# Substitutions in a nanobody against a Rhizobium cupin

The target is a mannose-6-phosphate isomerase-like protein (cupin superfamily) from Rhizobium skierniewicense: MIIVAEEDMRREEATPHGKIGMSTAFRMTADIPNRTMEFRKRILHSGSAIGTHPIDHDEVYYVVSGEGEVHSNDQTSFLGAGMMAYLYSGDTVGIRQIGETPLELIISYPLANLVFD

The starting nanobody is: QVKLQESGGGLVQPGESLTLSCAVSVRDISDFSLGWYRQAPGKQREMVASISYDGYTYYLDSVKGRFTVSRDNTKNTVKLQMNSLKPEDTAIYYCNAFYDSPYKFLDYWGQGTQVTVSS

In silico complex, binder last:
């Protein structure tokens, strides 16, 4: 069992995929040996976004606090506290912070599986 | 062993210029995002400027128009041109190189170079 605290993982950086504003990243699983999944927290500051990009794995966005506008291909939806978006491999996705407060996201996805056989 | 070596820091008067340079000991920096951070005594480290692997630049609001970040992928270097320096720019300046993909995160830091703007 490995326990990680988010205060130990804090990094101020421009948002991924297009550098649309600033974010605070917490790559919670980055130092875990032999991990098979990622679990990340990202705070999107006001006016920032994770820019449009293709994904090659299934991925979830869960909102801890704040509000966002998530898109998948040509579909756009509101995403607020306590809501989750499930995003499919092969889709083109992103999320933009909206409203008055930063958007706190949990982002999780599987890593590439070992080949069985 | 990846090493980042900053140079070009020093003591200057307000309104003067400095150029910081950072040599990155990787085989190829073209997939890395590069940046400059600074930390003044008693303050948290803050991002000053960055240039992504695909050429997008970002600047801290207080340095926009005065500072310019650039990269040379053939020399594995990143530079920070600092013009119109102010006493508020006094800090240790750190070079950073990072690579982030779904499967891999690399985050390398230099030792820092002191920039002091006399008051």

The target site includes strand residues Arg11 to Ala14, Met22, Arg27, Arg40, Tyr109 and Pro110, and loop residues such as Lys19, Asp56, His57 and Leu111. Numbering is sequential along each chain, without an antibody scheme.

All structures and binding changes here are computed, not measured. Each variant is made from and compared with the reference, the best design so far.

## Phe98Arg + Ser101Leu

Problem. Binder Phe98 rests against target Arg11, and Ser101's backbone hydrogen-bonds to target Arg40. Would this variant bind less well than the starting design?

Solution. Yes, predicted binding is weaker, and no reliable pose emerges. A new arginine may be repelled by target Arg11.

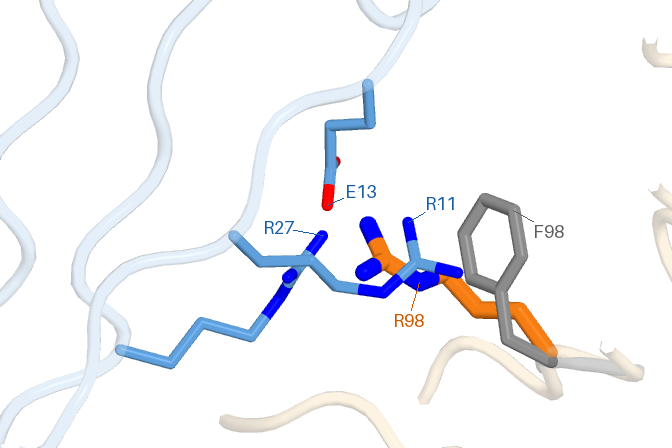
Phe98Arg overlaid near target Arg11 and Arg27, with the old side chain gray, the new orange and target residues blue. In every panel, a dashed line is a polar contact in that particular model; only those that persist from model to model count as bonds in the text.

## Asp100Gly + Phe105Tyr

Problem. Binder Asp100 forms salt bridges with target Arg27 and Arg40, and binder Phe105 lies against the former. Are these gain-of-affinity substitutions?

Solution. No, predicted affinity falls. The pose is uncertain, but glycine cannot form salt bridges, a likely cost.

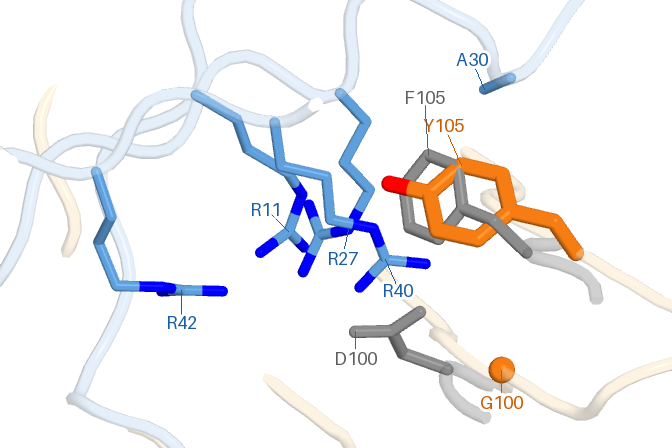
Asp100Gly + Phe105Tyr overlaid near target Arg27, Ala30 and Arg40.

## Ser52Tyr + Leu106Ile

Problem. Binder Ser52, in CDR2, grazes target Lys19; binder Leu106 has no lasting contact. State how these substitutions alter the interaction.

Solution. The predicted interaction is enhanced, and this becomes the reference. Tyr52 packs against target Ala14 and Lys19 and hydrogen-bonds to the alanine's backbone. Ile106 finds no steady partner, so the tyrosine's reach is the likelier explanation, though it is not tested alone.

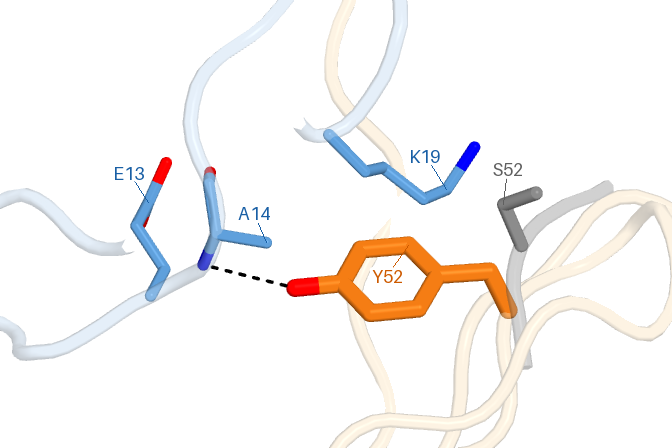
Ser52Tyr beside target Glu13, Ala14 and Lys19.

## Tyr56Trp + Pro102Leu + Tyr103Arg + Phe105Leu

Problem. In the binder, Tyr56 touches target Lys19, while Pro102, Tyr103 and Phe105 span target His57, Tyr109, Asp56, Leu114, Arg27 and Ala30. Is this variant worth synthesizing for tighter binding?

Solution. No, it is predicted to bind far worse, without a dependable pose. Replacing three CDR3 contacts together may spoil that loop's fit.

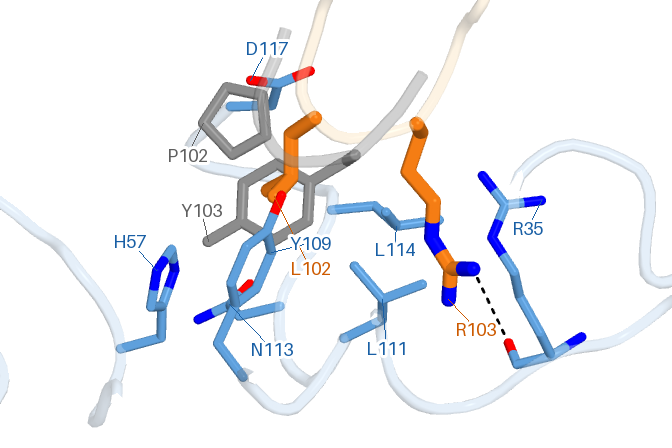
Pro102Leu + Tyr103Arg near target His57, Tyr109 and Leu114.

## Tyr58Asp + Phe98Tyr + Phe105Leu + Asp107Gly

Problem. Binder Tyr58 covers target Met22, Phe105 meets target Arg27 and Ala30, and Phe98 and Asp107 hold target Arg11. Might this variant bind more poorly?

Solution. Yes, much poorer binding is expected. Lost aromatic packing and a lost salt bridge could both contribute, but the pose is unresolved.

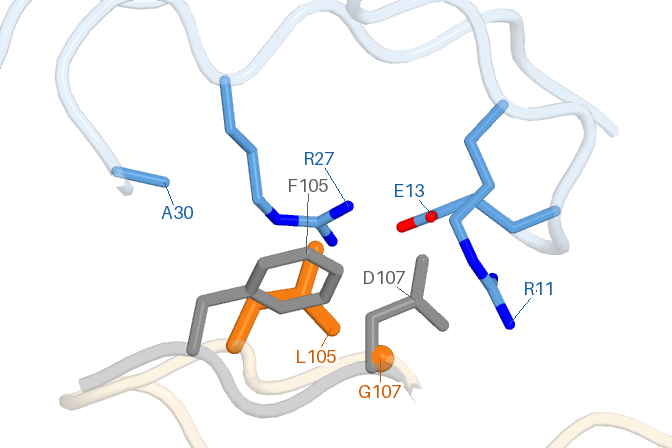
Phe105Leu + Asp107Gly overlaid near target Arg11, Arg27 and Ala30.

## Asp54Tyr + Asp107Thr

Problem. Binder Asp54 and Asp107 form salt bridges with target Lys19 and Arg11, respectively. Claim: this variant binds better than the reference. Agree or disagree?

Solution. Disagree; modelled binding is far worse, with no trustworthy placement. Removing two negative charges probably suits this basic surface badly.

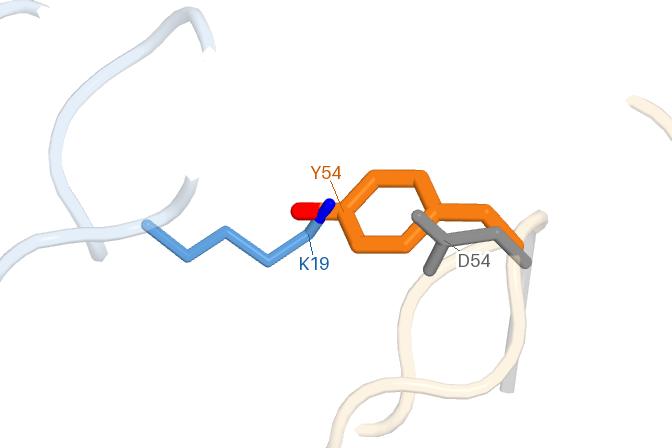
Asp54Tyr overlaid near target Lys19.

## Tyr52Ile + Asp54Met + Phe98Pro + Tyr103Met

Problem. Binder Tyr52 and Asp54 engage target Lys19, Phe98 meets target Arg11, and Tyr103 hydrogen-bonds to target Asp56. Would this variant bind less well?

Solution. Yes, far less well in the prediction, which settles on no clear pose. The replacements lack polar side chains, and proline may distort CDR3.

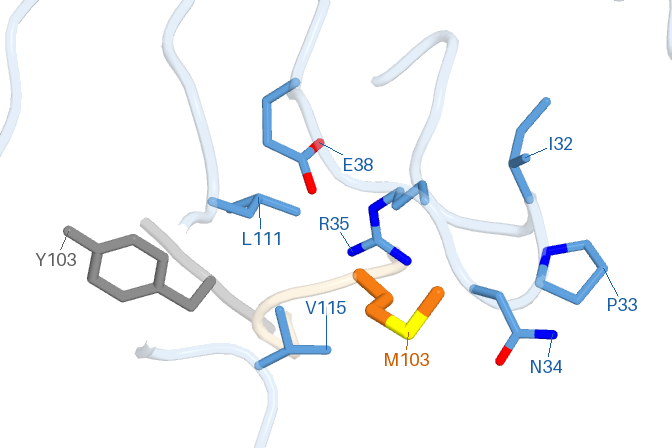
Tyr103Met overlaid near target Arg35, Glu38 and Leu111.

## Pro102Arg + Phe105Asn

Problem. Binder Pro102 sits against target His57 and Tyr109, and Phe105 against target Arg27 and Ala30. Do these substitutions increase affinity?

Solution. No, computed affinity drops sharply. With the pose in doubt, added positive charge near target arginines and a missing ring are only plausible causes.

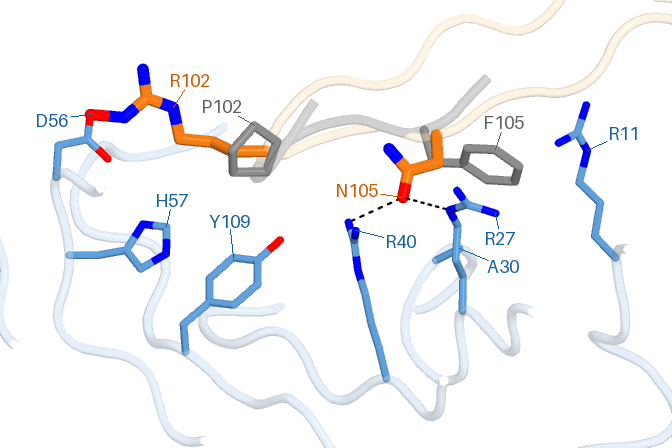
Pro102Arg + Phe105Asn near target Arg27, His57 and Tyr109.

## Tyr56Gln + Phe98Gly

Problem. Binder Tyr56 leans on target Lys19, and Phe98 on target Arg11. State how the interaction changes.

Solution. The predicted interaction is greatly diminished, and no convincing complex forms. Both rings are gone, and glycine may also loosen CDR3.

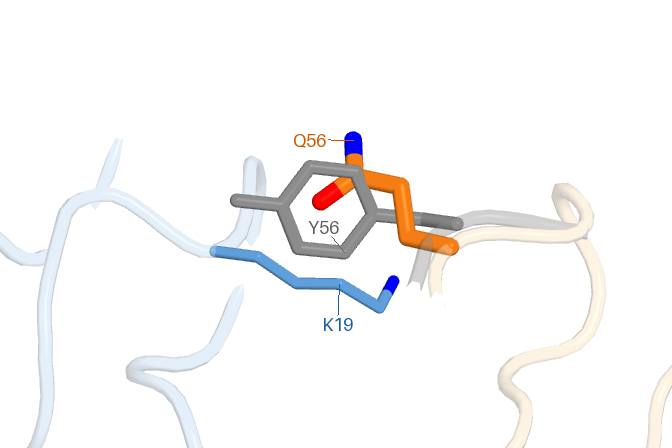
Tyr56Gln beside target Lys19.

## Tyr56Asp + Tyr58Phe

Problem. In the binder's CDR2, Tyr56 touches target Lys19 and Tyr58 touches target Met22. Is this variant worth making for tighter binding?

Solution. Yes, likely so: predicted binding is far better, and it becomes the reference. Binder Asp56 keeps the packing on target Lys19 and adds a salt bridge, while Phe58 contacts target Ala14, Lys19 and Met22. Together they appear to satisfy both the lysine's charged tip and its hydrocarbon stem.

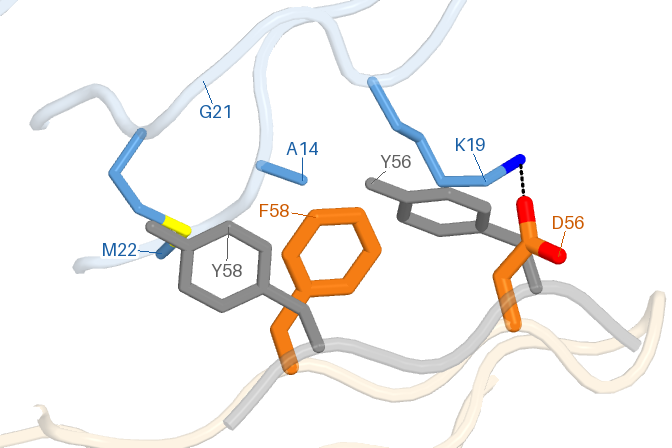
Tyr56Asp + Tyr58Phe beside target Ala14, Lys19 and Met22.

## Tyr52Ser + Asp56Tyr + Asp100Arg + Pro102Thr

Problem. Binder Tyr52 and Asp56 hold target Lys19, Asp100 bridges target Arg27 and Arg40, and Pro102 now only brushes target Glu38, Tyr109 and Leu111. Might binding suffer?

Solution. Yes, far poorer binding is expected, with no firm pose. The charge reversal facing two arginines probably compounds the losses in CDR2.

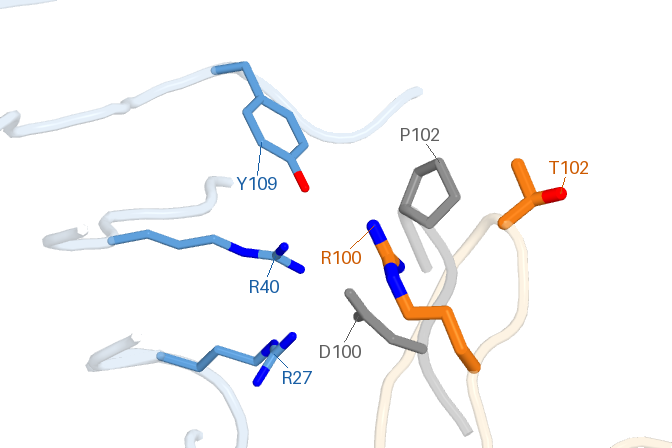
Asp100Arg + Pro102Thr overlaid near target Arg27, Arg40 and Tyr109.

## Pro102Tyr + Tyr103Pro + Ile106Leu + Asp107Asn

Problem. In the binder, Pro102 makes only glancing contacts and Ile106 no steady ones. Tyr103 lies on target Leu111 and Ala112, and Asp107 pairs with target Arg11. Claim: this variant binds better. Agree or disagree?

Solution. Agree; it is predicted to bind better and becomes the reference. Tyr102 packs against target Asp56, His57, Tyr109 and Leu111 and hydrogen-bonds to the backbone of target Pro110 and Ala112. Binder Pro103 and Asn107 only skim the target, and Leu106 stays unengaged. In the framework, Tyr37 gains packing on target Arg11 and Gln44 a hydrogen bond to target Arg10, while Met47 leaves target Met22. The gains seem to outweigh the lost packing and salt bridge.

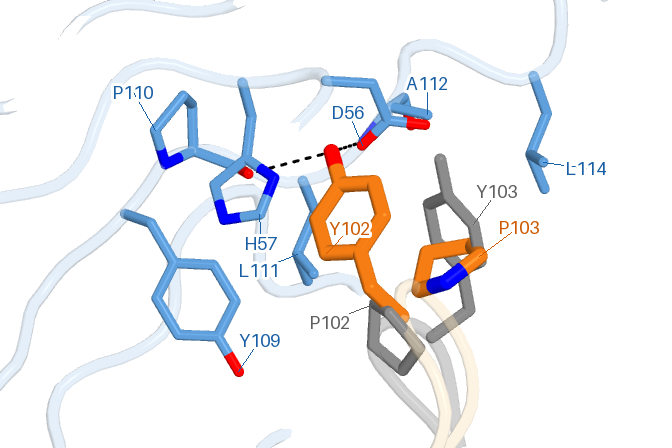
Pro102Tyr + Tyr103Pro beside target His57 and Tyr109 to Ala112.

## Tyr102Leu + Pro103Ile

Problem. Binder Tyr102 occupies the patch around target His57 and Tyr109, and Pro103 grazes target Leu111. Would this variant bind less well?

Solution. Yes, predicted binding is much weaker. Leu102 makes just a backbone hydrogen bond to target Tyr109, and binder Ile103 has no stable contact. Hydrophobicity alone apparently cannot replace the ring and hydroxyl.

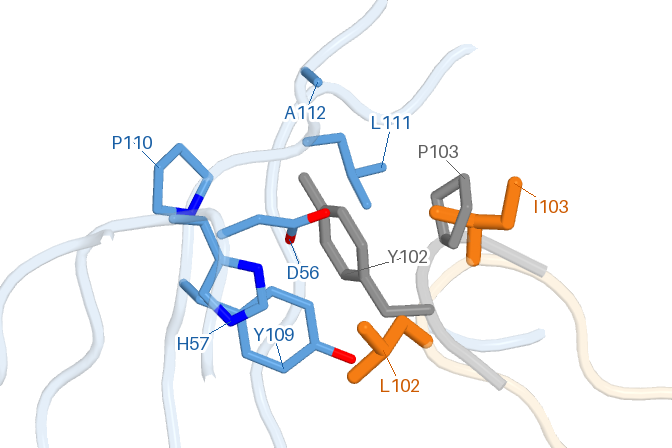
Tyr102Leu + Pro103Ile near target His57, Tyr109 and Leu111.

## Asp54Glu + Phe58Asp + Asn96Ile + Asp100Tyr

Problem. Binder Asp54 and Phe58 contact target Lys19, Asn96 hydrogen-bonds to target Arg11, and Asp100 pairs with target Arg27 and Arg40. Are these gain-of-affinity substitutions?

Solution. No, modelled affinity falls steeply and the nanobody docks differently. Asp58 forms a salt bridge with target Lys19 and Tyr100 reaches target Phe26 and Ile43, but binder Glu54 and Ile96 hardly engage. Losing the original polar anchors may explain the move.

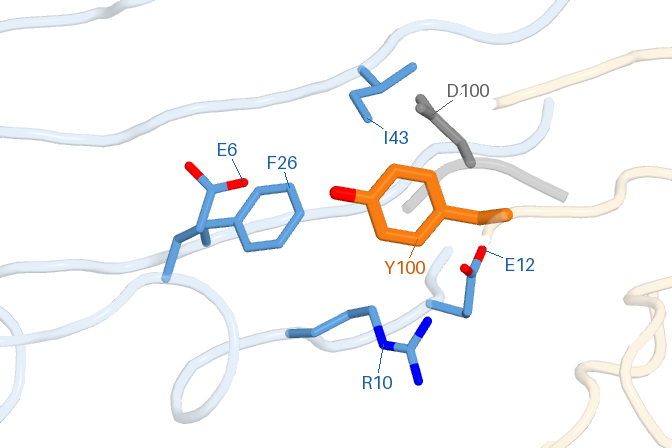
Asp100Tyr near target Arg10, Phe26 and Ile43, with the reference overlaid on the variant's pose.

## Phe58Arg + Tyr102Gly

Problem. Binder Phe58 covers target Ala14, Lys19 and Met22, and Tyr102 the patch around target Tyr109. State how the interaction changes.

Solution. The computed interaction is greatly diminished, and the pose shifts. Arg58 hydrogen-bonds to target Lys19's backbone, and Gly102's backbone to target Arg40. These bonds probably cannot repay two rings' worth of packing.

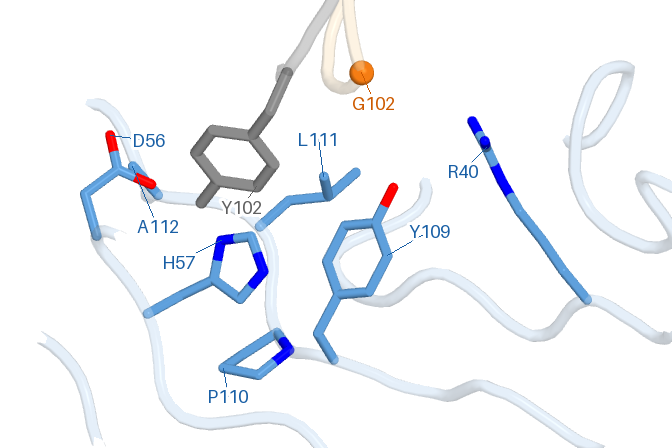
Tyr102Gly near target Arg40, His57 and Tyr109.

## Phe98Ile + Tyr102Pro

Problem. Binder Phe98 rests on target Arg11, and Tyr102 bonds to target Pro110 and Ala112. Is this variant worth synthesizing for tighter binding?

Solution. No, it is predicted to bind worse. Ile98 still packs against target Arg11, but Pro102 retains only target Tyr109, suggesting the larger loss lies there.

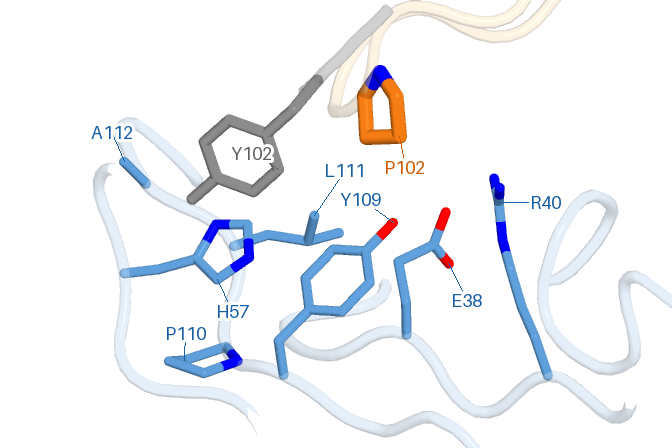
Tyr102Pro near target His57, Tyr109 and Pro110.

## Tyr52Ser + Phe98Ile

Problem. Binder Tyr52 grips target Ala14 and Lys19, and Phe98 meets target Arg11. Might this variant bind more poorly?

Solution. Yes, much poorer binding is expected. Ile98 keeps its contact, but Ser52 has no steady partner, the pose shifts, and binder Tyr37 loses target Arg11 and Glu12. Tyr52 may help position the whole nanobody.

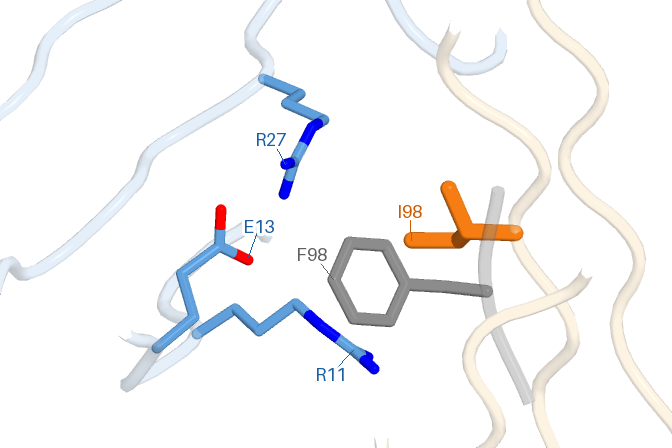
Phe98Ile beside target Arg11, Glu13 and Arg27.

## Tyr52Ser + Tyr102Pro

Problem. Both binder tyrosines pack against the target and hydrogen-bond to its backbone. Claim: this variant binds better. Agree or disagree?

Solution. Disagree; predicted binding is far worse. Ser52 scarcely reaches target Lys19, and Pro102 lies against target Glu38. Among this variant and the previous two, those lacking Tyr52 fare worst, which suggests that it matters greatly.

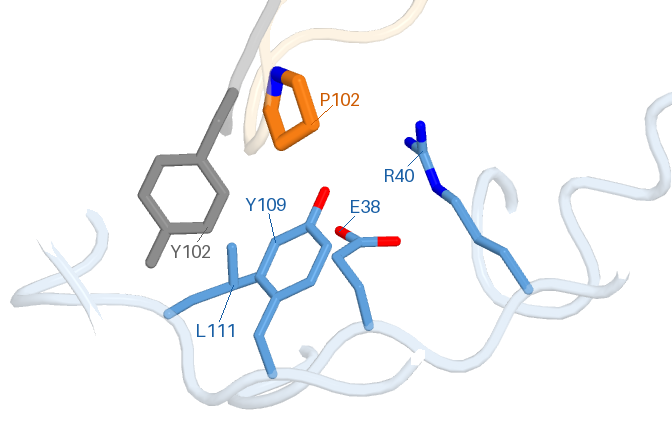
Tyr102Pro near target Glu38 and Tyr109, with the reference overlaid on the variant's pose.

## Asp54Gly + Asp100Gly

Problem. Binder Asp54 pairs with target Lys19, and Asp100 with target Arg27 and Arg40. Would this variant bind less well?

Solution. Yes, far less well by prediction, with no credible pose. Lost salt bridges and floppier loops could both be responsible.

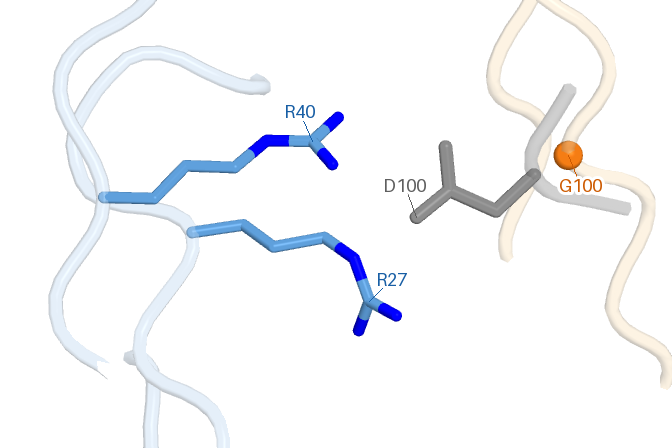
Asp100Gly overlaid near target Arg27 and Arg40.

## What this target wants

The best design overall is: QVKLQESGGGLVQPGESLTLSCAVSVRDISDFSLGWYRQAPGKQREMVASIYYDGDTFYLDSVKGRFTVSRDNTKNTVKLQMNSLKPEDTAIYYCNAFYDSYPKFLNYWGQGTQVTVSS

It carries Ser52Tyr + Tyr56Asp + Tyr58Phe + Pro102Tyr + Tyr103Pro + Asp107Asn, has a confidently modelled interface, and is predicted to bind far better than the start.

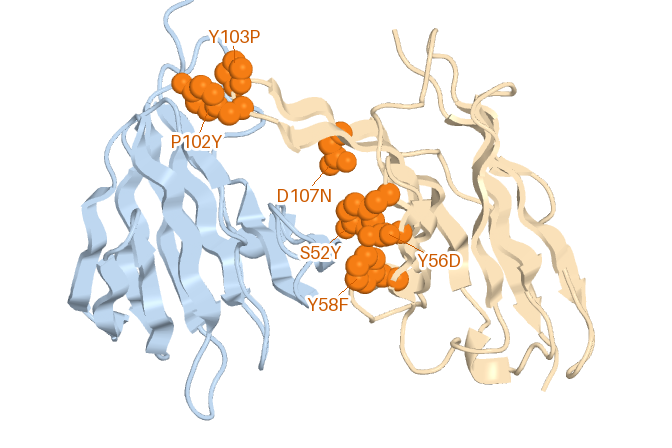
The final complex, with the target pale blue, the binder pale orange and side chains that differ from the start as orange spheres.

The predictions favor acidic side chains facing the target's basic ones: binder Asp54 and Asp56 at target Lys19, and binder Asp100 at target Arg27 and Arg40. They also favor tyrosines at binder positions 52 and 102, which combine packing with hydrogen bonds to the target's backbone. Phenylalanines at 58, 98 and 105 cover target Met22, Arg11 and Arg27, respectively, while binder Tyr37, Gln44 and Asn96 add hydrogen bonds along target Arg10 to Glu12.

The predictions disfavor variants that add arginine, remove Asp54 or Asp100, or shrink those five aromatic residues. Because substitutions always come in groups here, each preference remains an inference.